# Nanobody recognition of a loop-rich site on UPF0125 protein FMZ60_06590

The site on UPF0125 protein FMZ60_06590, from Alcaligenaceae, posed a problem of mixed chemistry. It consisted largely of loops, in which a methionine and a tyrosine lay among glycines, charged residues and exposed peptide groups. A binder had to cover the nonpolar surface while finding partners for the polar atoms it shielded from water.

Target sequence: MRPSQGLIAVLVCHAPTDAPPWQQHLEVAAGTTAGQALAASDFAVRFPGRDPWQDGVGIHGNMVGPAQLLKADDRIEIYRSLVFDPMESRRRRAAHRQRKNPDRKP

Starting nanobody (VHH): QVQLQESGGGLVEAGGSLRLSCLGSGLFGTLFLFGWFRQAPGKEREFVASINATGSSTNYADSVKGRFTISRDNAKNTVYLQMSSLKPEDTAVYYCAGVTEGLELVWGQGTQVTVSS

Co-folded model of the target and the binder:
Amino acid sequence: MRPSQGLIAVLVCHAPTDAPPWQQHLEVAAGTTAGQALAASDFAVRFPGRDPWQDGVGIHGNMVGPAQLLKADDRIEIYRSLVFDPMESRRRRAAHRQRKNPDRKP
Amino acid sequence: QVQLQESGGGLVEAGGSLRLSCLGSGLFGTLFLFGWFRQAPGKEREFVASINATGSSTNYADSVKGRFTISRDNAKNTVYLQMSSLKPEDTAVYYCAGVTEGLELVWGQGTQVTVSS
């Protein structure tokens, strides 16, 4: 027997550097992958030019690839990725001197 | 202020093995999560494997399951990727990455792995 109406609820989260944290609740079919869920989300509209799979994606304390099958109540975290740049590295070191807790929303 | 440096890449024949190392400096012990990614010429960077800070949980891309093993040695501030049964399709630049308390992904510079047939 296969589920004919199985939807699962998942949460997509991202904490950009210069903006408030963003999250989006989605209802997706059972068997949906992380890649499919992110493609169905508003991420591309809200963060144009970004590819979350180049930035790293985590679920429950592990990084995952786009083929990762989702479970109900999964929380999908899209990380910030910093590309090496000598001037950006210098600025980043100055900002990093202020230690802070990760801004993780339940 | 965490810096990651990969080593151990090189040329290897198909079916062979390599062990990559990712040495961390600075505030390595504050990283919560580590991963290996790879990028073949003309392709997008893709996830390979991850390990959490304690080493208690790992994850792998389907294409490498059963062939690659991620591990860590906290005393040496090092994360490893043991690669076995290598195929020409595994040819890529391999990058180590770690996640900071601020949810930033910090990247190494990469190490080239070339698998010849």

Residues were numbered sequentially along each chain, without an antibody numbering scheme, and every edit was made in the binder. However plausible, the structures and binding effects described here were computed, not measured.

## The sheet face and adjoining binder loops

In the starting model, binder F37 and F47 rested against target M63, while CDR3 ran alongside target Y79 and R80. Each mutant was built from, and compared with, the best design so far.

Binding was evaluated for G35→L, which was predicted to hurt it severely. Binder G35, at the end of CDR1, had only grazed target M63, and with leucine there the complex could not be placed reliably. Leucine can pack well against methionine, but there was probably no room for a side chain this large.

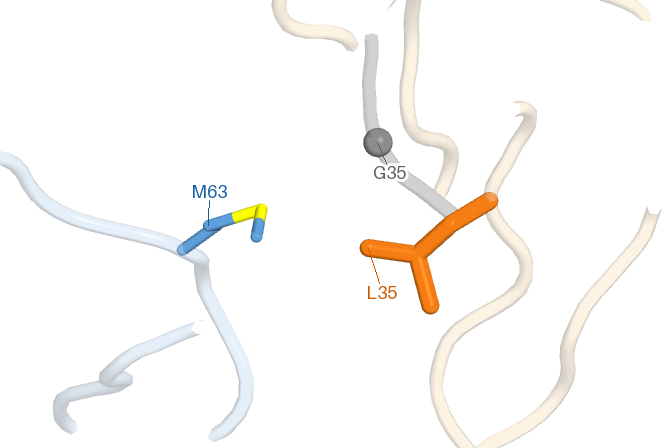
G35→L beside target M63, with the old side chain in gray, the new one in orange and target residues in blue. These views use one predicted model apiece and draw its polar contacts as dashes; only those that persist from model to model count as bonds in the text.

The S57→W mutant showed greatly reduced binding in the prediction. The CDR2 serine had formed a hydrogen bond with target N62, whereas the mutant had no dependable binding geometry. Exchanging a small hydroxyl group for a bulky indole presumably removed that bond and crowded the loop.

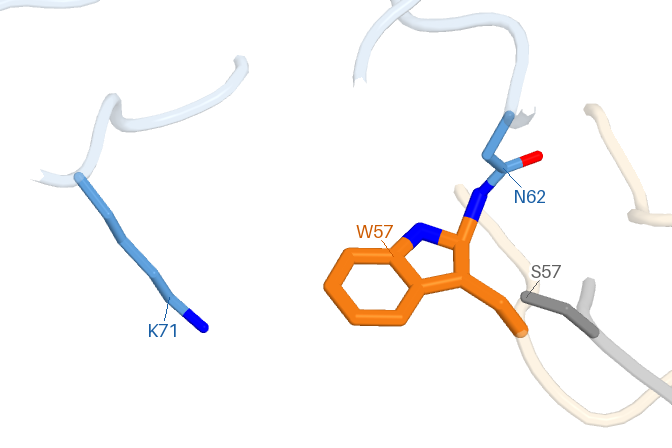
S57→W with target N62 and K71.

For L105→F, predicted affinity fell far below that of the starting design. This CDR3 leucine had lain against target M63 and Y79 while its backbone paired with that of R80. No convincing complex emerged with phenylalanine, suggesting that a rigid, flat ring could not replace the branched chain despite being hydrophobic.

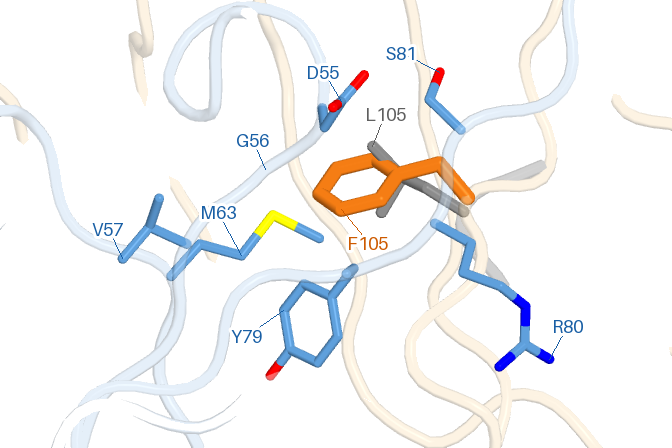
L105→F laid onto the earlier design's pose, with target residues including M63, Y79 and R80.

Once G35→D was introduced, the modelled interaction weakened sharply. The glycine's faint contact with target M63 gave way to an uncertain arrangement of the two proteins. Burying a carboxylate beside methionine would be costly, but the similar result with leucine pointed to lack of space as the common cause.

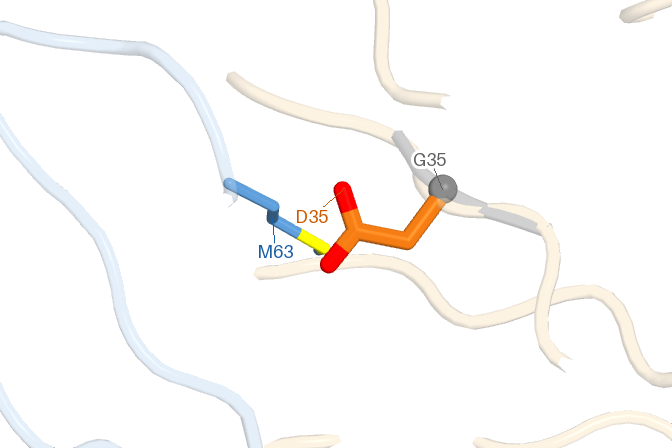
G35→D beside target M63.

Checked in silico, G102→A looked about neutral. Glycine and alanine at this CDR3 position both made a hydrogen bond to target R80 through their backbone, so the added methyl group apparently mattered little. Glycine was retained.

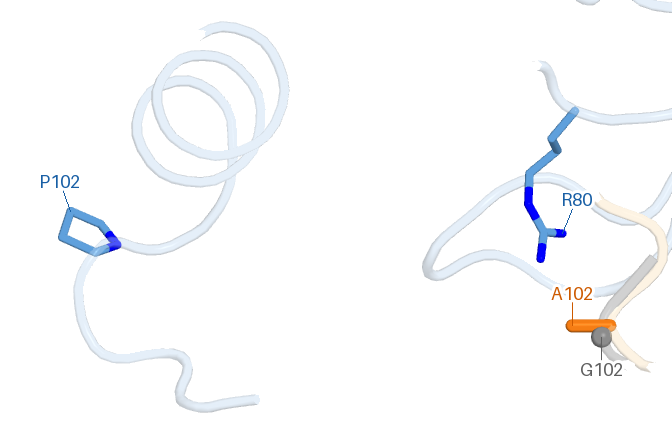
Binder G102→A with target R80 and P102.

Binding was next evaluated for S50→L, which impaired it heavily in the model. The CDR2 serine had both touched target M63 and hydrogen-bonded to its backbone, and the mutant could not be positioned with confidence. Leucine was bulkier and had no hydroxyl group, so it probably left a covered peptide group unsatisfied.

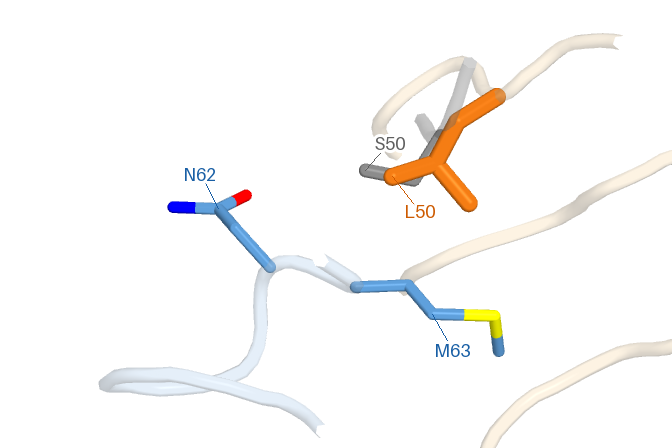
S50→L with target N62 and M63.

## The target loop from H60 to M63

The L33→D mutant showed reduced predicted binding. In CDR1, leucine had covered target G61, N62 and M63. Aspartate instead formed a hydrogen bond with the N62 backbone, and binder N59 lost its packing against N62. The new bond seemingly did not repay the cost of stripping water from a charged group.

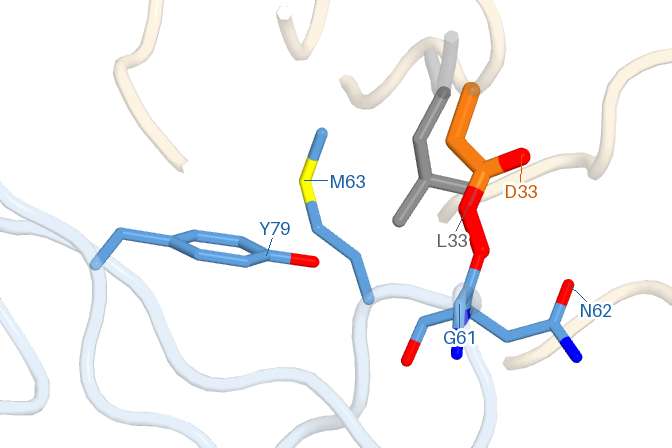
L33→D with target G61, N62, M63 and Y79.

With L33→K, computed affinity declined steeply. No trustworthy complex replaced the one in which leucine lay across target G61 to M63. That stretch offered lysine no acidic partner, and the two mutants together suggested that charge of either sign was unwelcome here.

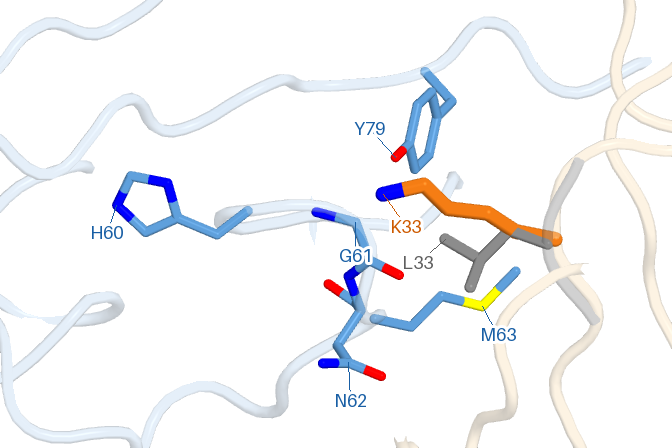
L33→K laid onto the earlier design's pose, with target H60, G61, N62, M63 and Y79.

Once N52→R was introduced, the predicted interaction strengthened. The CDR2 asparagine had scarcely reached target G61, but arginine lay against it and hydrogen-bonded to the backbones of H60 and G61. Its length and guanidinium donors plausibly suited the loop's exposed carbonyls, outweighing the loss of packing between binder N59 and target N62. This mutant became the best design so far, and R52 was carried forward.

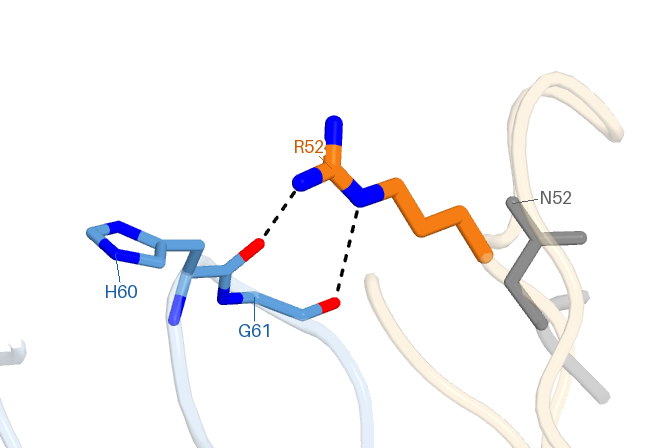
N52→R with target H60 and G61.

## Around target Y79 and R80

Examined in silico, V99→P looked like a major downgrade. The CDR3 valine had rested on target Y79, and the proline mutant gave no reliable binding mode. Proline restricts the backbone and lacks an amide hydrogen, so it may have distorted the start of CDR3.

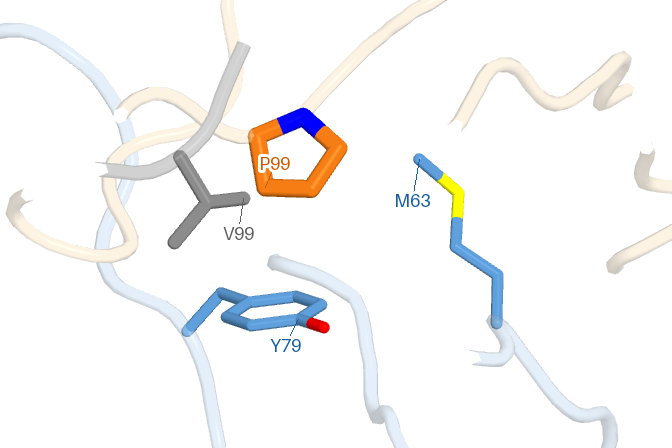
V99→P with target M63 and Y79.

Binding was evaluated for E104→R, which was predicted to hurt it. The CDR3 glutamate had lain against target R80. Arginine touched both R80 and L82, but brought a positive charge close to R80, and the backbone hydrogen bond from binder G102 to that residue disappeared. Repulsion was the likely explanation.

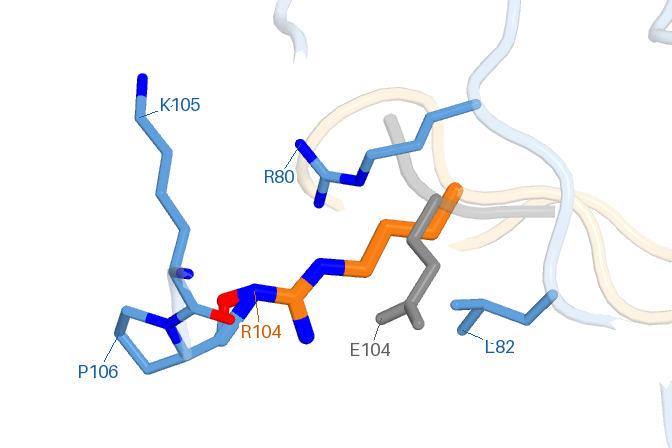
E104→R with target R80, L82, K105 and P106.

The L33→K mutant, now built with R52 present, showed much poorer modelled binding than the best design so far. Leucine in this background contacted target Y79 as well as G61 to M63, and lysine again left the complex ill defined. The change in CDR2 had evidently not made a long, charged side chain acceptable here.

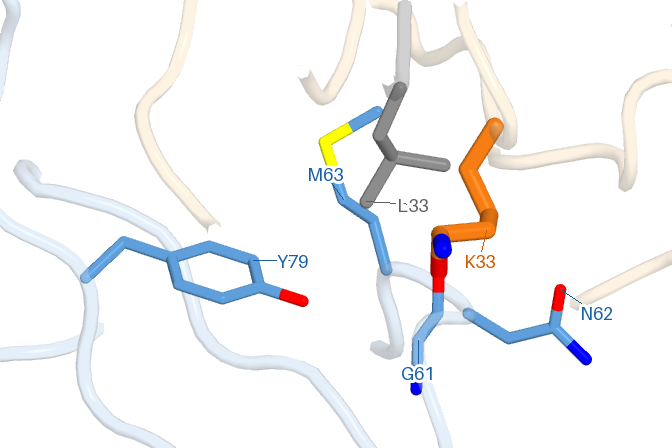
L33→K with target G61, N62, M63 and Y79.

For L103→I, expected affinity dropped far below the best design so far. The CDR3 leucine had packed against target E77 and Y79 and paired its backbone with R80. Isoleucine kept the backbone bond but lost the packing, and the binder shifted on the target. Because the two residues are isomers, shape was the probable cause: isoleucine branches closer to the backbone.

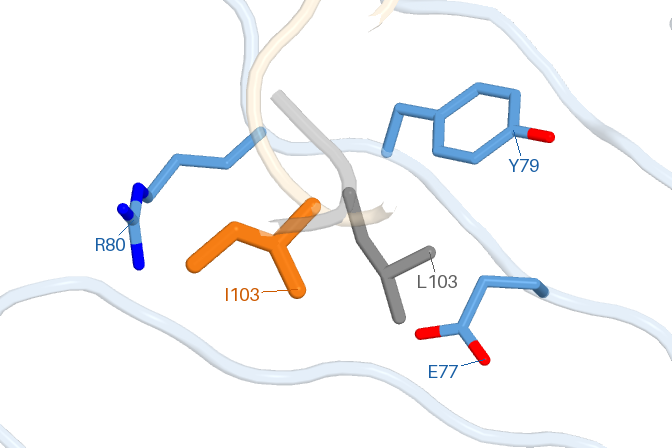
L103→I with target E77, Y79 and R80.

Once L105→H was introduced, the computed interaction became much weaker. Leucine's contact with target Y79 and its backbone bond to R80 gave way to a complex with no dependable geometry. Histidine added polarity, but the phenylalanine result suggested that a ring was itself a poor fit.

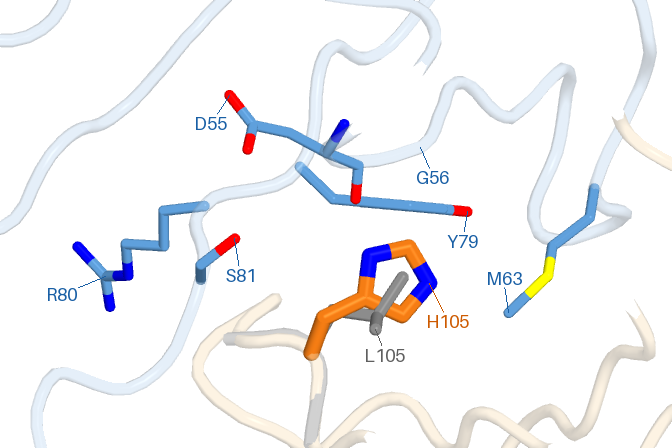
L105→H with target residues including D55, M63, Y79 and R80.

## The flanks of target M63 and the interface rim

Checked in silico, L33→Q looked like a step down. Where leucine had simply packed, glutamine hydrogen-bonded to target Y79 and the backbones of G61 and M63 while still touching N62 and M63. Binder F32 also gained contact with target G61, and binder L105 with target D55. These contacts did not explain the decline, although burying a polar amide may have cost more than its bonds returned.

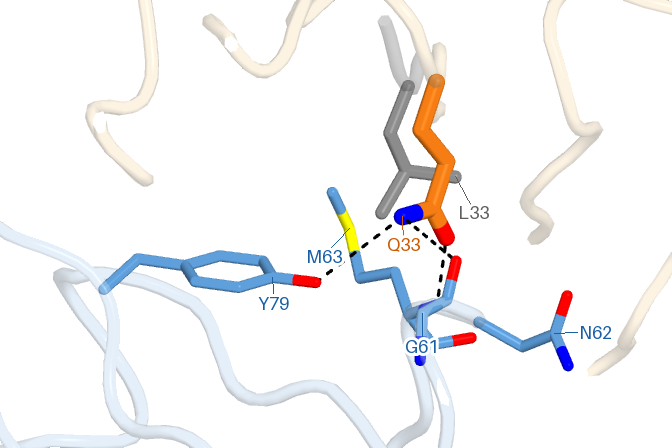
L33→Q with target G61, N62, M63 and Y79.

Binding was evaluated for L33→A, which was predicted to help. Alanine only brushed target G61 to M63 and no longer reached Y79. Binder R52 lost its bond to the G61 backbone, but binder F32 met target G61, binder E44 met target Q54, and the backbone of binder I51 bonded to target N62. A small nonpolar residue may have let its neighbours settle closer without burying a polar group, as aspartate, lysine and glutamine would have done. A33 joined R52 in the best design so far.

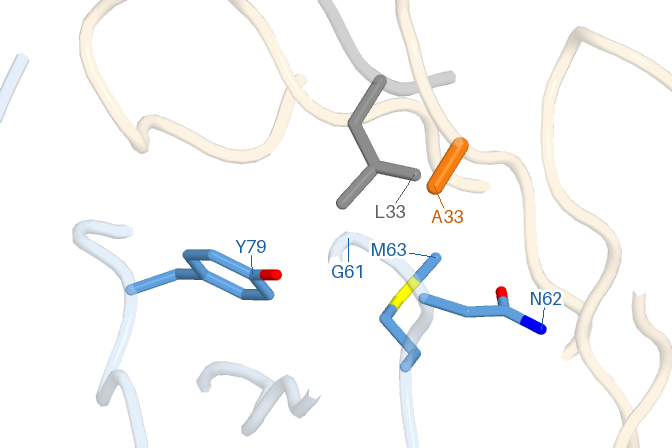
L33→A with target G61, N62, M63 and Y79.

The S56→D mutant showed improved predicted binding. Neither serine nor aspartate at this CDR2 position touched the target consistently. Elsewhere, binder E44 lost its packing on target Q54, and binder R45 lost a hydrogen bond to the Q54 backbone. The contacts did not account for the gain, and an effect on loop shape or overall charge remained conjecture. D56 was carried forward.

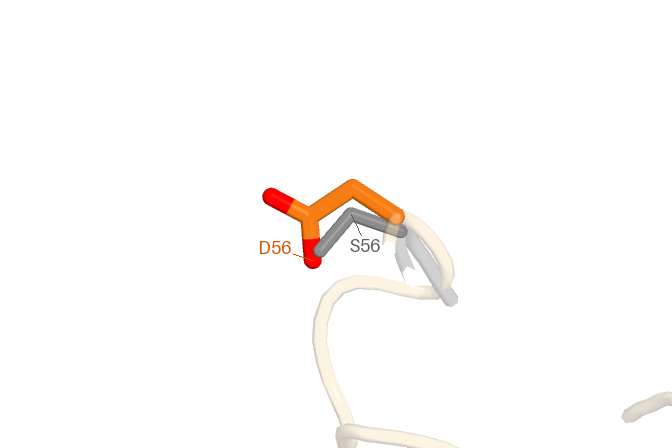
S56→D, with no target residue close enough to be drawn.

With L105→Y, predicted affinity fell steeply from the best design so far. Leucine had been lodged against target D55, M63 and Y79. Tyrosine instead touched target G49 and hydrogen-bonded to its backbone, with the binder in a different orientation. As with phenylalanine and histidine, the original site apparently could not accommodate a ring.

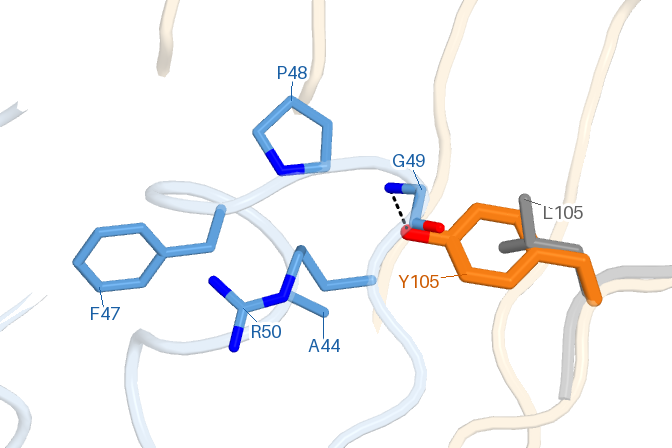
L105→Y with the old binder laid onto the new pose, showing target A44, F47, P48, G49 and R50.

## The assembled interface

The best design overall carried L33→A + N52→R + S56→D. It was predicted to bind far better than the starting nanobody, and its interface was modelled with confidence.

Final sequence: QVQLQESGGGLVEAGGSLRLSCLGSGLFGTLFAFGWFRQAPGKEREFVASIRATGDSTNYADSVKGRFTISRDNAKNTVYLQMSSLKPEDTAVYYCAGVTEGLELVWGQGTQVTVSS

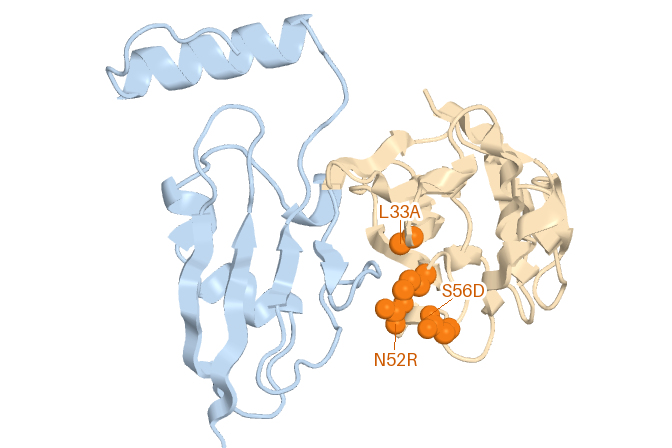
The whole final complex, with the target in pale blue, the binder in pale orange and side chains that differ from the start as orange spheres.

The predictions favoured a closely fitted nonpolar surface around target M63 and Y79. Binder F37 and F47 supplied aromatic packing on M63, although neither was varied, and V99, L103 and L105 supplied aliphatic packing on Y79. Leucine was preferred to isoleucine at 103 and to every ring tried at 105. Backbone bonds from binder G102 and L103 held CDR3 against target R80, beside which glutamate at 104 was preferred to arginine.

Along target H60 to M63, the models favoured hydrogen bonds from CDR2: small serines at 50 and 57, and a far-reaching arginine at 52. Nearby they favoured little bulk, with glycine at 35 and alanine at 33, while aspartate at 56 helped for reasons that remained unclear. The features they disfavoured were larger side chains at 35, 50 and 57, polar or charged ones at 33, proline at 99, rings at 105 and a positive charge at 104, facing target R80.